# Antibody variants against fructose PTS transporter subunit IIA

The antibody Fv covered a surface of fructose PTS transporter subunit IIA where a helical stretch met neighbouring loops, presenting hydrophobic side chains among charged and polar ones.

Target sequence: MLEAQNILLGLHADSQERVIRAVVQRASEIGKINDVEKTIQAVLDREQESTTGFGKGVAIPHGKTDGVKEPVLMFAKLASAVEWKSLDDQPVDMLFMILVPDTAQSEHLQILAKLARRLMHQDFVDHLRDANSAESITSYIQEQLA

Starting Fv: VH: QVQLQESGPGLVKPSETLSLTCTVSGFSVSFYHLHWVRQAPGKGLEWLGVILIKDITDYNTPFTSRLTISVDTSKNQFSLKLSSVTAADTAVYYCARQLSSGGLHWGQGTLVTVSS VL: EIVLTQSPDFQSVTPKEKVTITCRASQSVSSRLHWYQQKPDQSPKLLIKHATTLQSGIPSRFSGSGSGTDFTLTINSLEAEDAATYYCQQSYITPFTFGQGTKLEIK

Binder residues are marked HC (heavy chain) or LC (light chain) and numbered sequentially along each chain; unmarked residues belong to the target. Structures and effects alike were computed, not measured, with each effect drawn from a comparison of predicted interfaces.

In the starting design, CDR-H2 lay against the helical residues L112, A113, A116, R117 and M120, and CDR-L3 covered M120 through D123. CDR-H1 and CDR-H3 faced the loops, while CDR-L1 reached Q122.

## Trial 1: HC Y32D

HC Y32D replaced a CDR-H1 tyrosine that only grazed L87. When it was applied, binding was predicted to weaken sharply. No reliable pose emerged. So marginal a contact did not explain the loss; the ring may have supported its own loop.

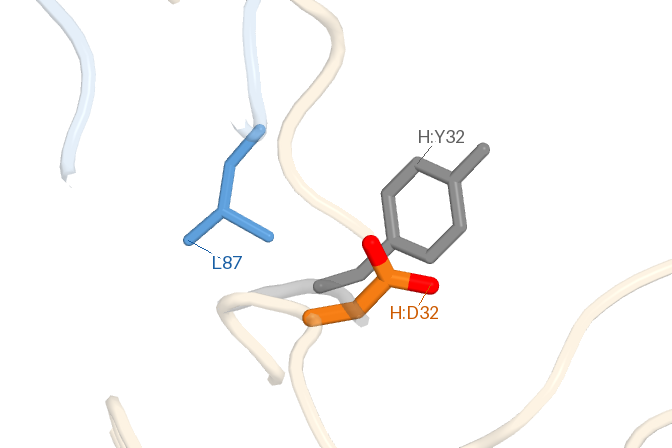
HC Y32D laid onto the earlier pose near L87, with the old side chain gray, the new one orange and the target blue. These views use one predicted model apiece and draw its polar contacts as dashes; the text goes by what most predictions agree on, which may be fewer bonds.

## Trial 2: HC S100H + LC Y92V

HC S100 in CDR-H3 rested against D88. LC Y92 in CDR-L3 touched Q122 and D123 and shared a backbone hydrogen bond with Q122. Together, the changes tended to worsen predicted binding greatly, leaving no dependable pose. Crowding by histidine or loss of the aromatic ring could have been responsible.

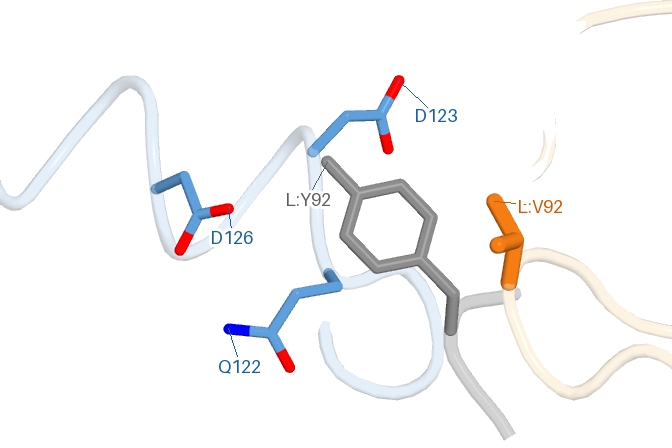
LC Y92V with Q122, D123 and D126.

## Trial 3: LC F96R

LC F96R replaced a CDR-L3 ring that lay against M120. The computed result was weaker binding. The Fv could not be placed with confidence, and a charged group was probably a poor partner for the nonpolar methionine.

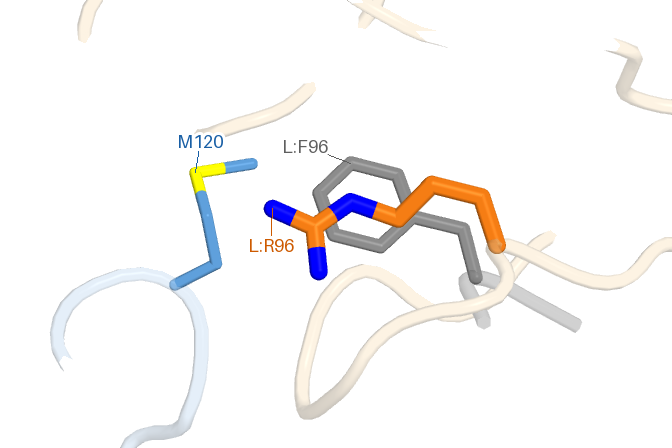
LC F96R beside M120.

## Trial 4: HC L52F + HC I53V

In CDR-H2, HC L52 contacted A116 and M120, while HC I53 brushed R46, F54 and I60. The changes seemed to diminish modelled affinity severely, and the pose became uncertain. A rigid ring may have fitted poorly against the helix, although the shorter valine could also have contributed.

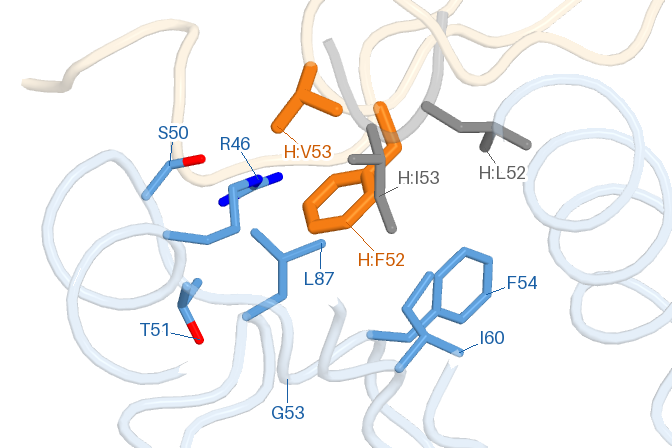
HC L52F + HC I53V with target residues including R46, F54, I60 and L87.

## Trial 5: LC F96K

LC F96K put lysine in place of the ring next to M120. Benchmarked against the best design so far, still the starting Fv, the variant ranked lower for predicted binding. Like arginine, lysine gave no trustworthy pose, suggesting that a flexible cation could not substitute for the hydrophobic ring.

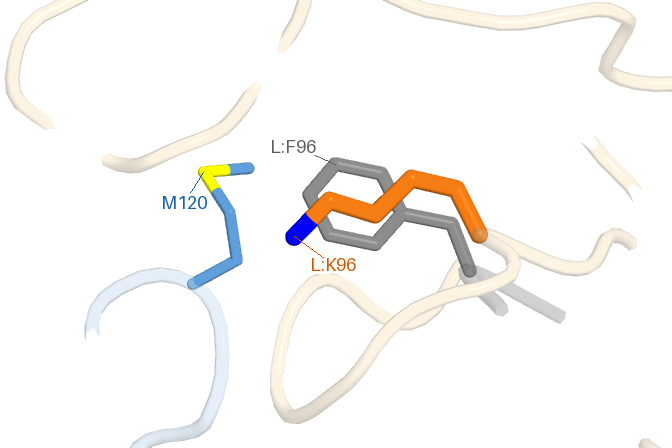
LC F96K beside M120.

## Trial 6: LC R32Y + LC I93S

LC R32 in CDR-L1 hydrogen-bonded to Q122, and LC I93 in CDR-L3 leaned on H121. With both changes introduced, predicted affinity rose, and they were carried forward.

The tyrosine kept the hydrogen bond and added packing against Q122 and K56. The serine still touched H121, and HC S30 gained contact with S50. The ring's broader contact may have helped, but neither change was tested alone.

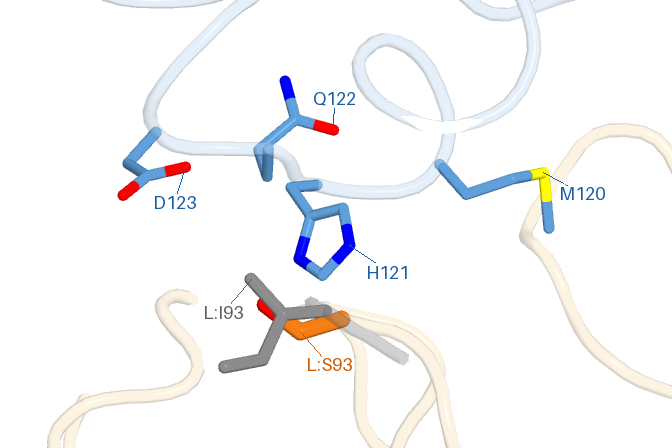
LC I93S with M120, H121, Q122 and D123.

## Trial 7: HC L52H + LC Y92F

HC L52 now sat against F54, A116 and M120, while LC Y92 held Q122 through packing and its backbone hydrogen bond. When both changes were applied, binding was expected to weaken greatly. No reliable pose remained. A polar histidine in a hydrophobic patch was a plausible cause, though the missing tyrosine hydroxyl could not be excluded.

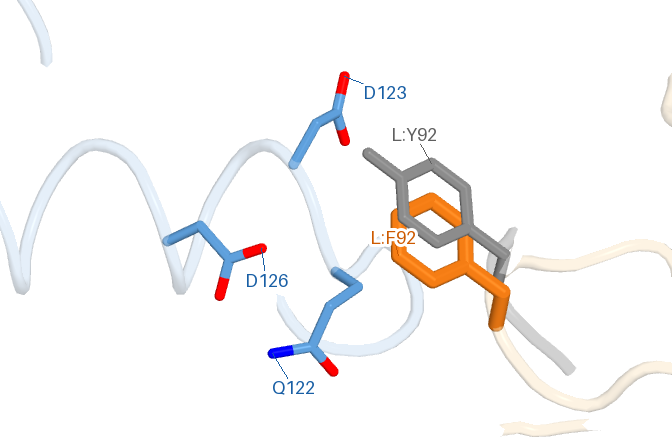
LC Y92F with Q122, D123 and D126.

## Trial 8: HC V50W

HC V50W enlarged a CDR-H2 residue that scarcely reached M120. This change tended to make modelled binding much worse. The Fv had no well-defined placement, possibly because tryptophan needed more room than the site offered.

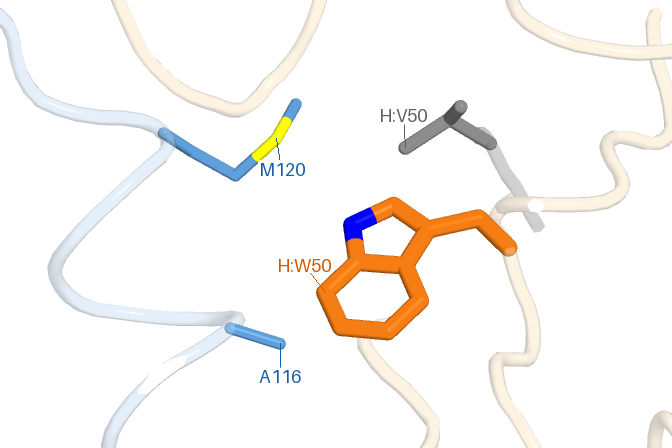
HC V50W near A116 and M120.

## Trial 9: HC L52M + HC K54D

HC L52 contacted F54, A116 and M120. HC K54 lay against L112, with its positive charge close to that of R46. Computation gave much tighter binding for the pair, which joined the best design so far.

The methionine retained the leucine's partners. The aspartate kept L112, formed a salt bridge with R46 and hydrogen-bonded to H62 on a strand. Elsewhere, LC Y92 regained D123 and HC S30 lost S50. Turning repulsion into attraction was a likely explanation, although the two contributions were not separated.

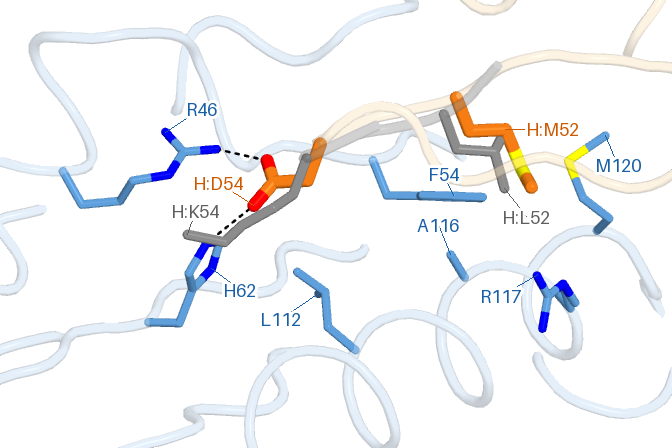
HC L52M + HC K54D with R46, F54, H62, L112, A116, R117 and M120.

## Trial 10: HC I56Q + LC Y32W

HC I56 in CDR-H2 spanned L112, A113, A116 and R117, and LC Y32 touched and hydrogen-bonded to Q122. The changes appeared to reduce predicted affinity steeply.

Tryptophan preserved both interactions with Q122, but glutamine lost L112 and R117. HC D54 also lost its bond to H62, while HC I53 gained T52. The pattern suggested, without isolating it, that a polar amide suited this helical face poorly.

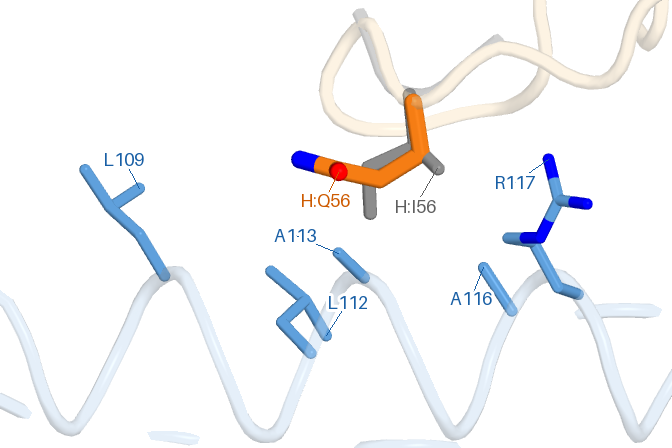
HC I56Q with L109, L112, A113, A116 and R117.

## Trial 11: HC S100D + LC S91R

HC S100 now only skimmed D88, as LC S91 in CDR-L3 did M120. Against the best design so far, the variant ranked far lower for computed binding. The aspartate pressed against D88, and the arginine just reached K56. Each thus approached a like charge, which may have been unfavorable.

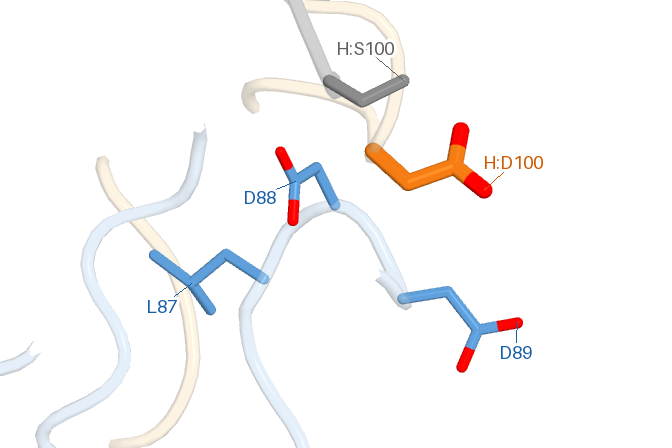
HC S100D near L87, D88 and D89, with the old binder laid onto the new pose.

## Trial 12: HC H33V

HC H33 in CDR-H1 nestled against F54 and L87 and hydrogen-bonded to the F54 backbone. With valine introduced, predicted affinity fell. Only the L87 contact survived, presumably because valine was too short to reach F54 and had no side-chain group for the hydrogen bond.

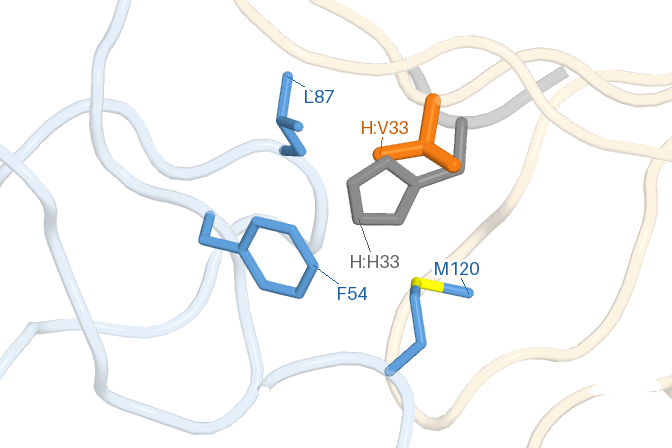
HC H33V with F54, L87 and M120.

## Trial 13: HC I56V + LC S93L

HC I56 covered L112, A113, A116 and R117, and LC S93 touched H121. When the changes were applied, predicted binding stayed about the same, and they were not kept. Valine retained only A113 and A116, while leucine still met H121. Either the smaller hydrophobic residue sufficed or the two changes offset each other.

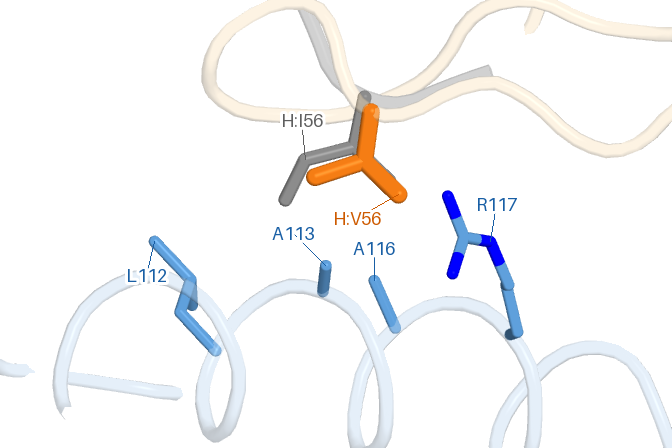
HC I56V with L112, A113, A116 and R117.

## Trial 14: HC F31E

HC F31E replaced a CDR-H1 ring resting on the loop residues S50 and T51. The change tended to improve predicted binding and was carried forward.

The glutamate only brushed L87, and LC S93 exchanged its packing against H121 for a hydrogen bond. These contacts did not clearly explain the gain; a charged residue may have suited a partly exposed position better.

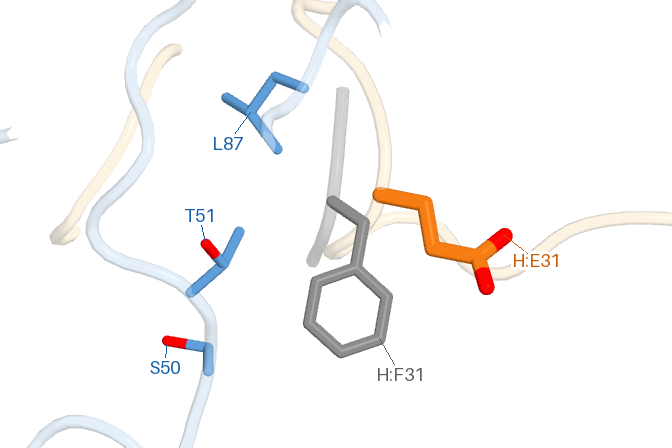
HC F31E with S50, T51 and L87.

## Trial 15: LC Y92R

LC Y92R replaced the ring lying across Q122 and D123, at the position whose backbone bonded to Q122. The computed outcome was weaker binding.

Arginine nevertheless kept the Q122 interactions and formed salt bridges with D123 and D126, while LC S93 reverted from hydrogen bonding to packing against H121. The salt bridges may not have repaid the cost of desolvating and ordering a flexible side chain.

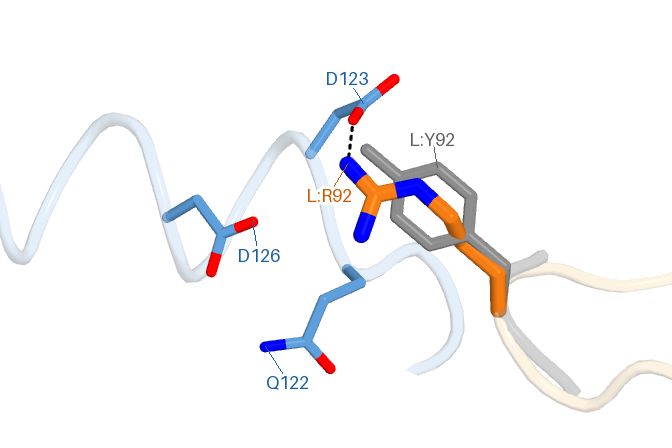
LC Y92R with Q122, D123 and D126.

## Trial 16: HC D58Y + LC Y32L

HC D58 in CDR-H2 contacted R117, and LC Y32 contacted Q122. The pair of changes seemed to lower modelled affinity. Both new residues kept those partners, although the LC S93 hydrogen bond to H121 again gave way to packing. The contacts explained little, but losing a negative charge near R117 or a ring beside Q122 might have mattered.

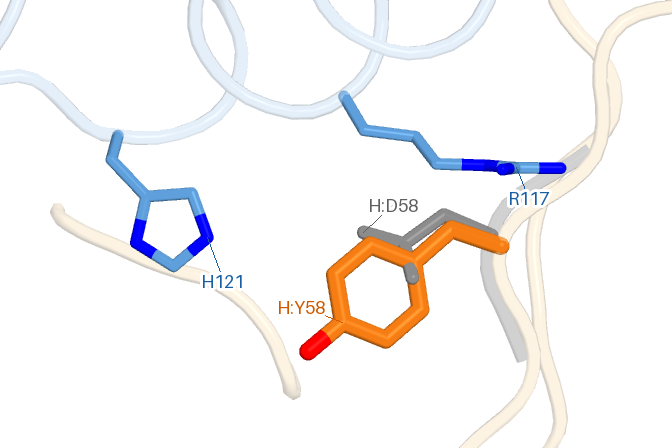
HC D58Y near R117 and H121.

## Trial 17: HC D54P + HC I56V

HC D54 engaged R46, H62 and L112, and HC I56 lay along the helix from L112 to R117. Compared with the best design so far, the variant ranked far lower for predicted binding.

Proline made no persistent contact, and valine kept only A113. HC I53 lost I60, HC Y32 gained L87, and LC S93 traded its hydrogen bond for packing. Because HC I56V had been tolerated in another pairing, proline was the likelier cause, removing the charge and perhaps distorting CDR-H2.

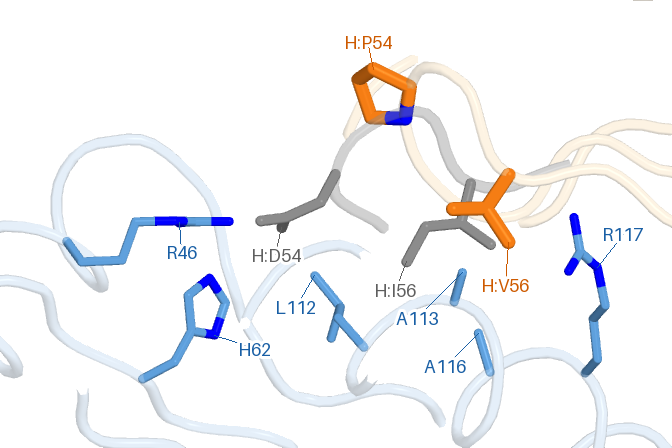
HC D54P + HC I56V with R46, H62, L112, A113, A116 and R117.

## The design with HC F31E + HC L52M + HC K54D + LC R32Y + LC I93S

The overall best design combined the changes from trials 6, 9 and 14. It ranked far above the start for predicted binding, and its interface was modelled with confidence.

Final Fv: VH: QVQLQESGPGLVKPSETLSLTCTVSGFSVSEYHLHWVRQAPGKGLEWLGVIMIDDITDYNTPFTSRLTISVDTSKNQFSLKLSSVTAADTAVYYCARQLSSGGLHWGQGTLVTVSS VL: EIVLTQSPDFQSVTPKEKVTITCRASQSVSSYLHWYQQKPDQSPKLLIKHATTLQSGIPSRFSGSGSGTDFTLTINSLEAEDAATYYCQQSYSTPFTFGQGTKLEIK

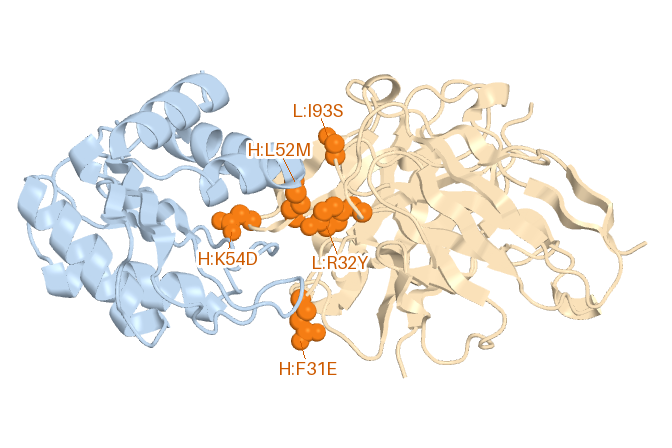
The final complex, with the target pale blue, the binder pale orange and side chains differing from the start as orange spheres.

## What the predictions favored

CDR-H2 carried much of the interface. The predictions favored nonaromatic hydrophobic side chains against the helix, with HC M52 between F54, A116 and M120 and HC I56 along L112 to R117. Beside them, they favored an acidic HC D54 facing R46 and H62, and HC H33 bonded to the F54 backbone. At the edge, glutamate was preferred to phenylalanine at HC position 31.

In the light chain, the favored arrangement placed the aromatic LC F96 on M120 and both LC Y32 and LC Y92 around Q122. The small hydroxyl residues LC S93 and LC T94 hydrogen-bonded to H121.

Single changes argued against positive charge at LC positions 92 and 96, aspartate at HC position 32, valine at HC position 33 and tryptophan at HC position 50. Paired changes argued less directly against rings at HC position 52, proline at HC position 54, glutamine at HC position 56 and like charges near D88 or K56.